# Redesigning a nanobody against an Alcanivorax glutaredoxin domain protein

The target is a glutaredoxin domain-containing protein from Alcanivorax.

Target sequence: MKRLVTKWKRWFQGSDSPALGRSPAQQRTLDQAGENLTLFFFPSCPFCRKVLREIEHMQLTIECRNIRQDVGARDALKAGGGRTTVPCLLISEGEQVQWLYESSDIVRFLRAWSASVLSG

Starting nanobody, numbered sequentially along its chain: QVQLVESGGGLVQAGGSLRLSCAASRRTSLFLGMAWFRQAPGKEREFVAKISWFAAFTTYGDSVKGRFTISRDNAEYLVYLQMDSLKPEDTAVYYCAAEAFIPGLNSGEEYRYWGQGTQVTVSS

Co-folded model of the target and the binder:
Amino acid sequence: MKRLVTKWKRWFQGSDSPALGRSPAQQRTLDQAGENLTLFFFPSCPFCRKVLREIEHMQLTIECRNIRQDVGARDALKAGGGRTTVPCLLISEGEQVQWLYESSDIVRFLRAWSASVLSG
Amino acid sequence: QVQLVESGGGLVQAGGSLRLSCAASRRTSLFLGMAWFRQAPGKEREFVAKISWFAAFTTYGDSVKGRFTISRDNAEYLVYLQMDSLKPEDTAVYYCAAEAFIPGLNSGEEYRYWGQGTQVTVSS
């Protein structure tokens, strides 16, 4: 159950990402920071696809939980975020969590977050 | 509304040390980073140090590199500036600032939240 993490990005991102101007060290830093993020989605949702396409384009490694195949994910989203609306990005920092809805906000967050992580 | 509060300023002799703290009062914004700036009388505000929130990446102004250290408390929105080997030219009001993501708003400014400042005076 906990092993239903999206493996697609991991295999795709096994090498350097020079097209994005990233060194291997920068990519490792970004991958580590991405462990704080979890995307709640389902595959047929157009707004979820918008976020997933951005994650792919930016070569991010983010856990993705399908709320229509994983009842635990749907329950966690409802209990923590307050609604089962997707896409939703769970942002964890130690014991603190924040739930970010709306695909356009999520895309803007990922862009600002990755820039901040890489530039310090 | 996020409120940043600095503390730890004071009077210290040259060569001495001080540690500043910056605490955030609310958690409704997603912080991307926090920074220290300083401003001496009659001078422009100067960048001192920055720490990214989701990585341990730090950046320092040239005038303080090797002498100042920025760090954060893992459990709190709390950031420290350790200032060692202080010089009279470090005398200034030190400001804490936060870069935050606000849902529904375009990011137009790098630092949206500022503290009111804490005075650091280094005597010769």
């Amino acid at each position: 159950m906990k092993r239903l993490v999206t493996k697609w990005k991991r295999w795709f991102q096994g090498s350097d990402s020079p097209a994005l101007g990233r060194s291997p060290a920068q990519q490792r830093t970004l991958d580590q920071a991405g462990e704080n993020l979890t995307l709640f989605f389902f595959p047929s949702c157009p707004f979820c696809r918008k976020v997933l396409r951005e994650i792919e384009h930016m070569q991010l490694t983010i856990e993705c939980r399908n709320i229509r195949q994983d009842v635990g994910a749907r329950d966690a989203l409802k209990a923590g975020g307050g609604r089962t609306t997707v896409p939703c990005l769970l942002i964890s920092e130690g014991e603190q969590v924040q739930w970010l809805y709306e695909s356009s906000d999520i895309v803007r967050f990922l862009r600002a977050w990755s820039a901040s992580v890489l530039s310090g | 509304q996020v409120q940043l509060v600095e503390s730890g300023g004071g009077l210290v002799q040259a060569g001495g040390s001080l540690r500043l703290s910056c605490a955030a009062s609310r958690r409704t914004s997603l912080f991307l980073g926090m920074a220290w700036f300083r401003q001496a009388p009659g001078k422009e505000r100067e960048f001192v140090a920055k720490i990214s929130w989701f990585a341990a990446f730090t950046t320092y102004g040239d005038s303080v590199k090797g002498r100042f250290t920025i760090s954060r408390d893992n459990a709190e929105y709390l950031v420290y500036l350790q200032m060692d080997s202080l010089k009279p030219e470090d005398t200034a009001v030190y400001y804490c600032a936060a870069e935050a993501f606000i849902p529904g708003l375009n990011s137009g400014e790098e630092y949206r939240y500022w503290g009111q400042g804490t005075q650091v005076t280094v005597s010769s």

All structures and binding outcomes here are computed predictions, not measurements.

## 1. F54G and G104S

Carrying F54G and G104S, the binder is predicted to bind far worse than the starting design, our current lead. F54 in CDR2 rests against target N36, I91 and W113, while G104 in CDR3 makes a backbone hydrogen bond to target D105. The variant has no reliable docked position. Glycine removes the whole aromatic ring, and serine may restrict the CDR3 backbone, so either change could be responsible.

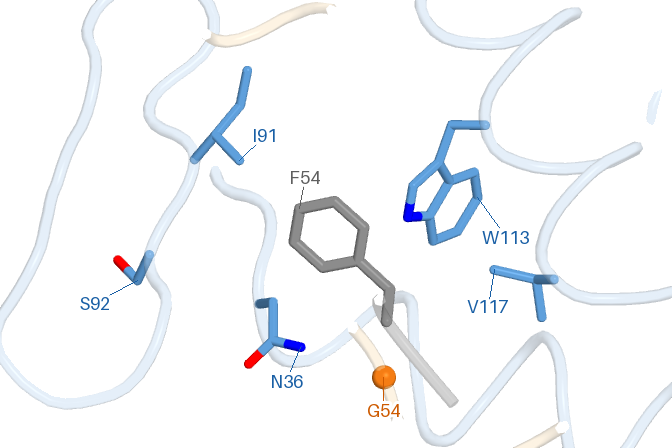
F54G laid onto the earlier design's pose near target N36, I91 and W113, with the old side chain gray, the new one orange and target residues blue. The close-ups each come from a single predicted structure, whose polar contacts are dashed; the text follows the consensus of the predictions, so the two can differ.

## 2. F54Y and A55D

F54Y with A55D, compared with the current lead, is predicted to reduce affinity sharply. No convincing complex forms. Tyrosine keeps the ring but adds a hydroxyl beside the largely nonpolar target I91 and W113. Aspartate puts a charge where CDR2's A55 only grazes target T29 and V117. Both polar groups could be costly to bury.

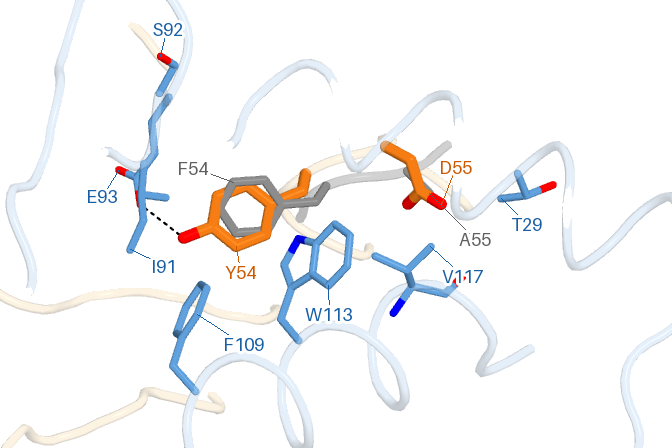
F54Y and A55D with target T29, I91, W113 and V117.

## 3. S52V and E99H

Swapping in S52V and E99H is expected to leave a much weaker binder. S52 in CDR2 and E99 in CDR3 each just brush target S116, and the variant cannot be placed with confidence. Such light contacts do not explain so large a loss. Valine's lack of a hydrogen-bonding side chain may matter, as may the lost charge at 99.

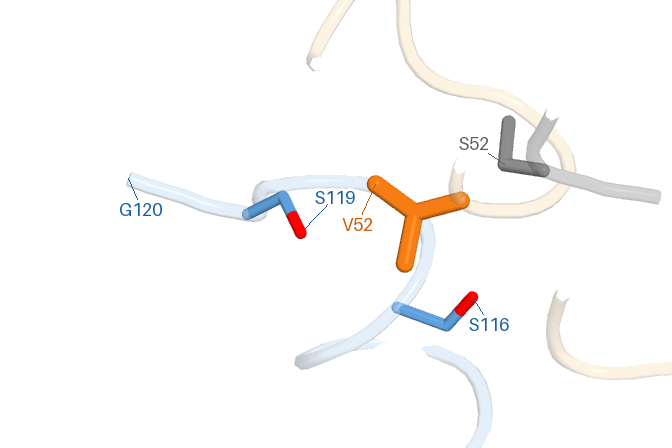
S52V with target S116, S119 and G120.

## 4. L30I and W53I

Once L30I and W53I are made, the binder is predicted to grip the target more tightly than the current lead does. In CDR1, I30 keeps leucine's contacts with target I91, Q98 and F109. In CDR2, I53 still lies against target E93 but gives up tryptophan's hydrogen bond to it.

That bond is evidently dispensable. The branched isoleucines may fit better, though the contacts show no clear source for the gain. Both changes carry forward.

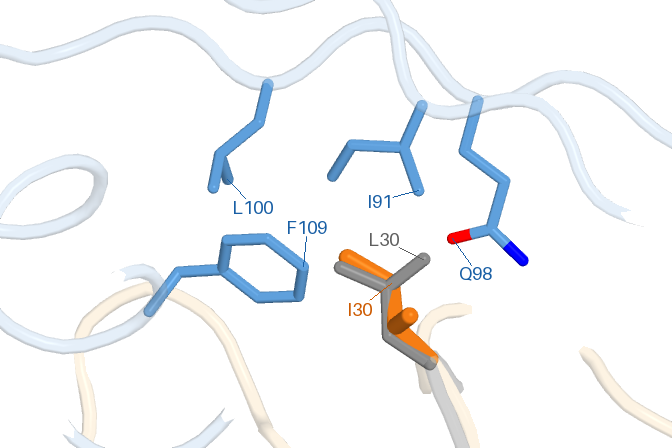
L30I with target I91, Q98, L100 and F109.

## 5. S52N and E110V

When S52N and E110V are modelled, the complex is stabilized. In the current lead, S52 hydrogen-bonds to the backbone of target S116. N52 keeps that bond and adds another to the same residue, as an amide with both donor and acceptor can. CDR3 position 110 makes no lasting contact before or after.

Binder L32 and E99 also gain contacts with target S116, while binder F57 loses target S119. Better engagement of S116 is a plausible explanation, and both changes are kept.

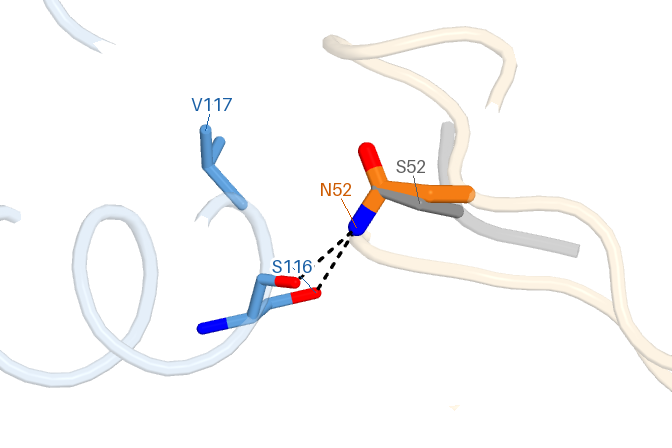
S52N with target S116 and V117.

## 6. F57T and R112I

With F57T and R112I, the binder is predicted to bind better than the current lead. F57 in CDR2 lies against target G120, which the smaller threonine hardly reaches. Neither residue at CDR3 position 112 holds a steady contact.

The binder shifts on the target, and framework Y77 trades packing on target Q96 for a hydrogen bond to target E93. The benefit may come from this repositioning. This variant becomes the current lead.

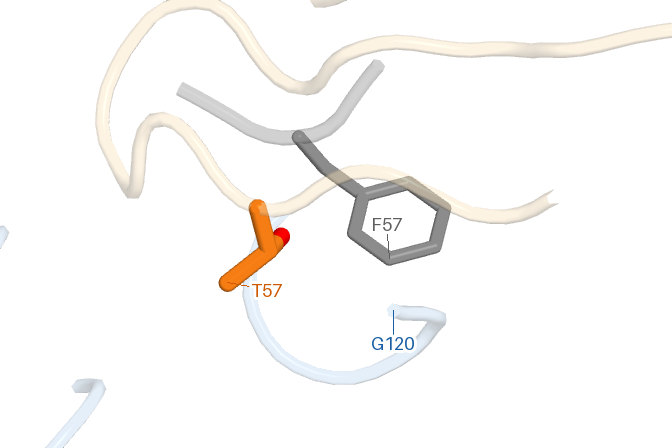
F57T beside target G120.

## 7. I30L and F54K

I30L with F54K is predicted to lower affinity greatly relative to the current lead. No dependable pose remains. Leucine at 30 is already accommodated in the starting design, so suspicion falls mainly on lysine. It replaces a flat ring, seated against target N36, I91, E93 and W113, with a flexible charged chain. The nearby acidic E93 apparently offers too little compensation.

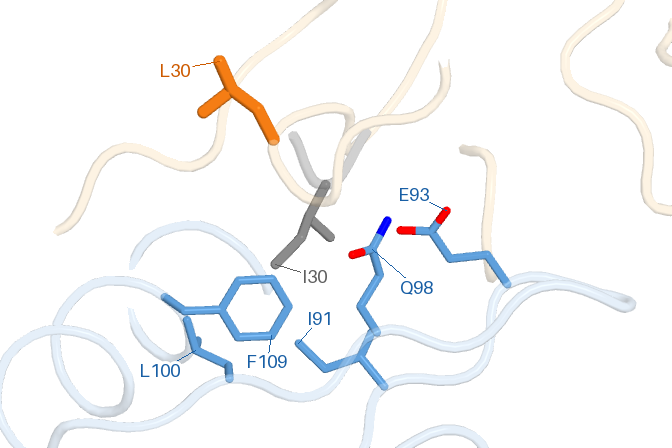
I30L laid onto the earlier design's pose, with target I91, Q98 and F109.

## 8. I30V and Y111L

Introducing I30V and Y111L is expected to leave an about equally good binder. Valine is one carbon smaller than isoleucine yet still reaches target I91, Q98 and F109, suggesting some tolerance of size here. In CDR3, L111 loses tyrosine's faint contact with target R3. Binder A55 and Y77 pick up packing on target V117 and Q96, respectively. The current lead stays as it is.

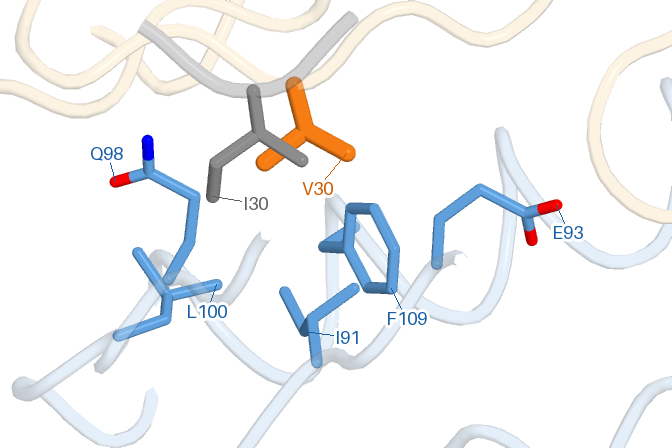
I30V with target I91, Q98 and F109.

## 9. L32P and A55P

Once L32P and A55P are made, the modelled grip is far looser than the current lead's. L32 in CDR1 sits against target F109, A112 and W113, a hydrophobic helix face, and A55 skims target T29, A33 and V117. The variant finds no credible pose. Proline lacks leucine's reach, and it constrains the backbone and removes an amide hydrogen, so either loop could be distorted.

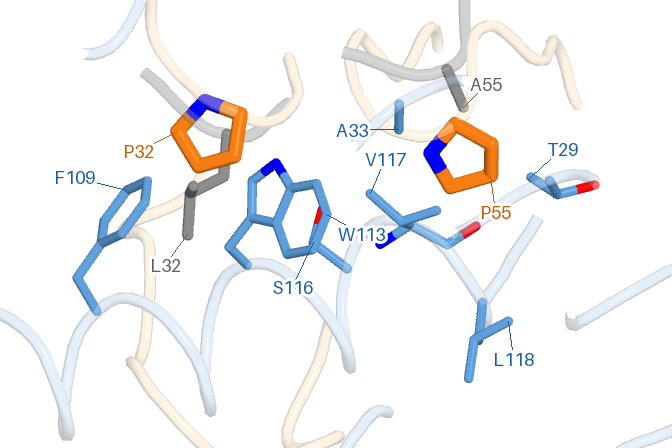
L32P and A55P laid onto the earlier design's pose, with target T29, A33, F109, W113 and V117.

## 10. L32S and Y111F

When L32S and Y111F are modelled, the complex is strongly destabilized. S32 holds none of leucine's contacts with target F109, A112 and W113, and F111 loses the marginal one with target R3. The binder moves, F54 leaves target N36 and E93, and Y77 loses its bond to target E93.

Since variant 8 tolerates losing the R3 contact, the small, polar serine is the likelier cause. L32 appears to help seat the rest of the interface.

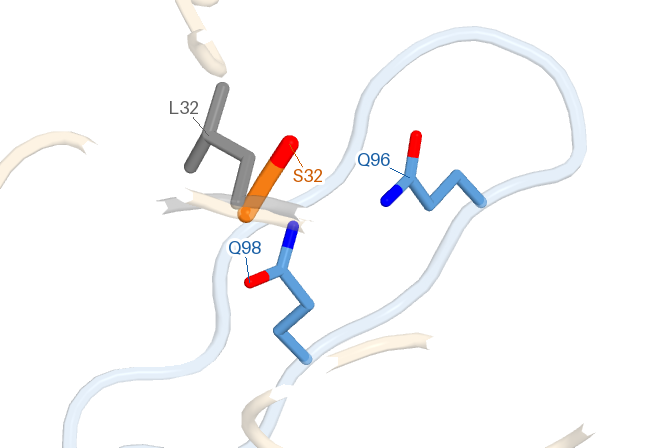
L32S, with the old binder laid onto the new pose and target Q96 and Q98 shown.

## 11. N106Y and V110I

Carrying N106Y and V110I, the binder is predicted to bind worse than the current lead. In CDR3, N106 lightly touches target R108, whereas tyrosine just grazes target S104 and D105. I110 turns valine's slight contact with target A112 into real packing. That extra contact does not bring a net gain, perhaps because the bulky ring at 106 suits the loop poorly.

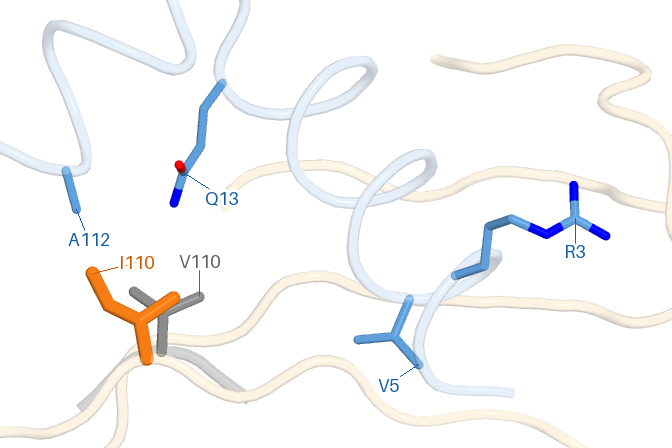
V110I with target R3, V5, Q13 and A112.

## 12. F101I and N106R

F101I with N106R, compared with the current lead, is predicted to cut affinity severely. F101 in CDR3 spans target L100, D105, R108 and F109, while isoleucine only brushes target R108 and A112. R106 makes no stable contact. Binder I30 also loses target I91, although A55 gains target V117.

Isoleucine probably lacks the breadth to replace the ring. Arginine may add to the damage by bringing positive charge near target R108.

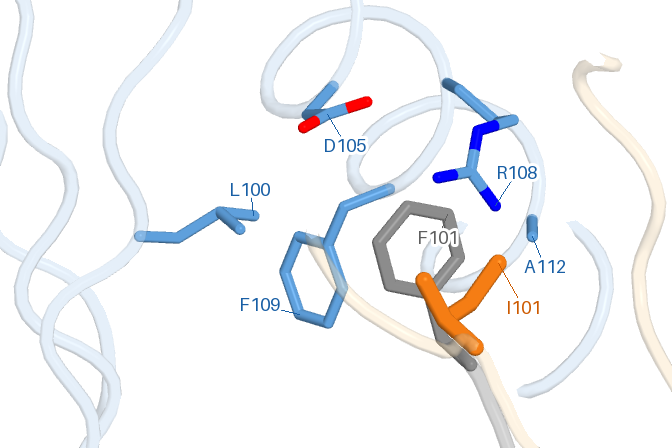
F101I with target L100, D105, R108, F109 and A112.

## 13. F54N and V110I

Swapping in F54N and V110I is expected to give a far weaker binder, with no trustworthy pose. I110 is compatible with a docked complex in variant 11, which points toward position 54. A small polar amide probably cannot cover target N36, I91, E93 and W113 as phenylalanine does.

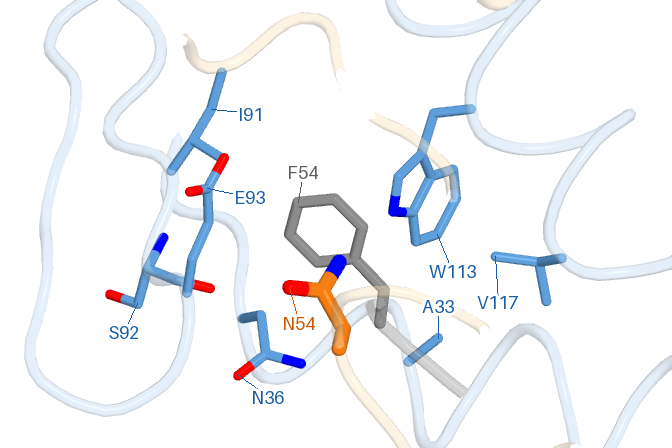
F54N laid onto the earlier design's pose, with target N36, I91, E93 and W113.

## 14. G33R and N106G

Once G33R and N106G are made, the binder is predicted to hold the target more tightly than the current lead does. G33 in CDR1 has no steady contact. Arginine lies against target F12 and hydrogen-bonds to its backbone and to target S119, using both its long stem and its polar tip.

G106 replaces a glancing contact with backbone hydrogen bonds to target D105 and R108, perhaps because glycine lets the loop bend closer. Binder K50 and N52 gain bonds to the backbone of target G120, and N52 also packs there while giving up one bond to target S116. Either change could drive the improvement, and both carry forward.

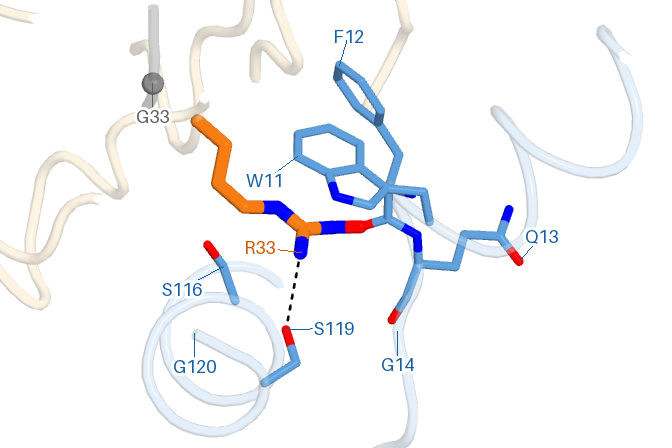
G33R with target W11, F12, S116 and S119.

## 15. T28L and I30T

When T28L and I30T are modelled, the complex is greatly destabilized, and no pose is convincing. T28 in CDR1 has only a passing contact with target Q98, while I30 sits on target I91, Q98 and F109. Threonine resembles the tolerated valine in shape but has a hydroxyl in place of a methyl. Polarity at 30 is thus a plausible problem, though the larger L28 may contribute.

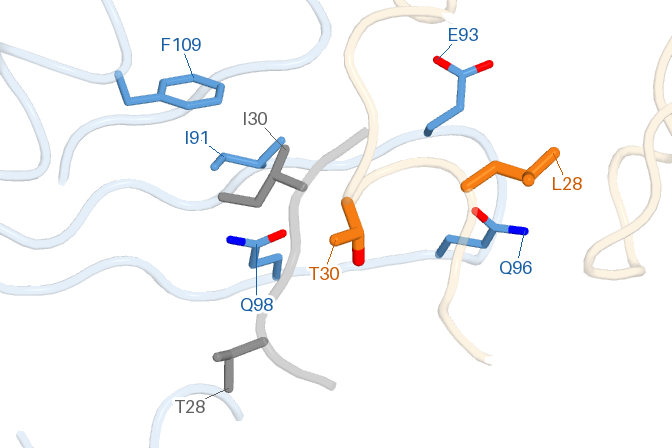
I30T and T28L with target I91, Q96, Q98 and F109.

## 16. L32A and F101W

With L32A and F101W, the binder is predicted to bind far worse than the current lead. It no longer docks reliably. Alanine is probably too short to keep leucine's contacts with target A112, W113 and S116. Tryptophan may be too large for phenylalanine's site among target L100, D105, R108 and F109. The two effects cannot be separated.

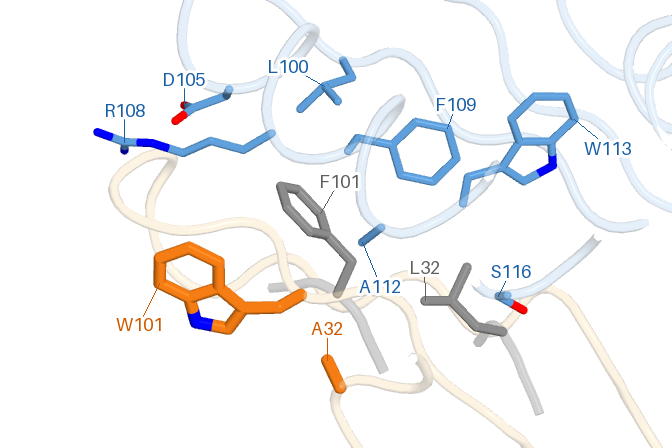
F101W and L32A with target L100, D105, R108, F109, A112 and W113.

## What the predictions favor

The best design is variant 14, which has a confidently modelled interface and is predicted to bind far better than the start. It carries L30I, G33R, S52N, W53I, F57T, N106G, E110V and R112I.

Its sequence: QVQLVESGGGLVQAGGSLRLSCAASRRTSIFLRMAWFRQAPGKEREFVAKINIFAATTTYGDSVKGRFTISRDNAEYLVYLQMDSLKPEDTAVYYCAAEAFIPGLGSGEVYIYWGQGTQVTVSS

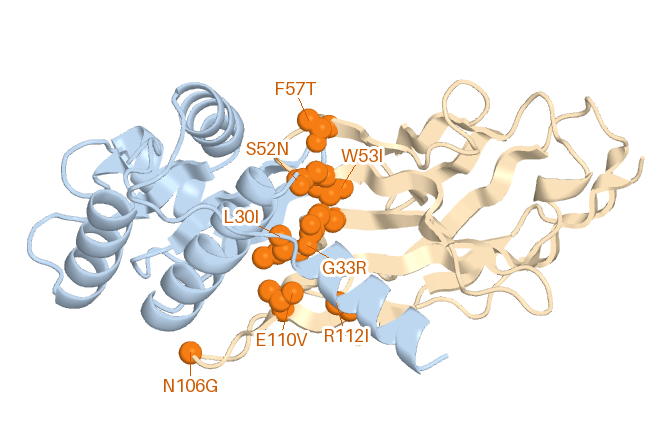
The whole final complex, with the target pale blue, the binder pale orange and side chains that differ from the start as orange spheres.

Because the changes come in pairs, individual preferences are inferences. The predictions favor four hydrophobic binder positions around target I91, L100, F109 and W113. Position 30 suits an aliphatic side chain, with isoleucine retained and valine tolerated. Position 32 suits leucine, and positions 54 and 101 suit phenylalanine.

Around this core, the models favor hydrogen bonding from binder N52 to target S116 and G120, and from R33 to target F12 and S119. Glycines at binder 104 and 106 belong to a CDR3 stretch whose backbone bonds repeatedly to target D105. In the final model, framework F37, F47 and W114 also cover target W8 and W11, though no variant changes them.

The predictions argue against shrinking or adding polarity to the core, and against even the aromatic swaps F54Y and F101W. Variants with proline at 32 and 55, valine at 52, or long or bulky side chains at 106 also fare poorly. Large aromatics at binder 53 and 57 appear unnecessary, so the favored design keeps its four anchors and adds hydrogen bonds around them.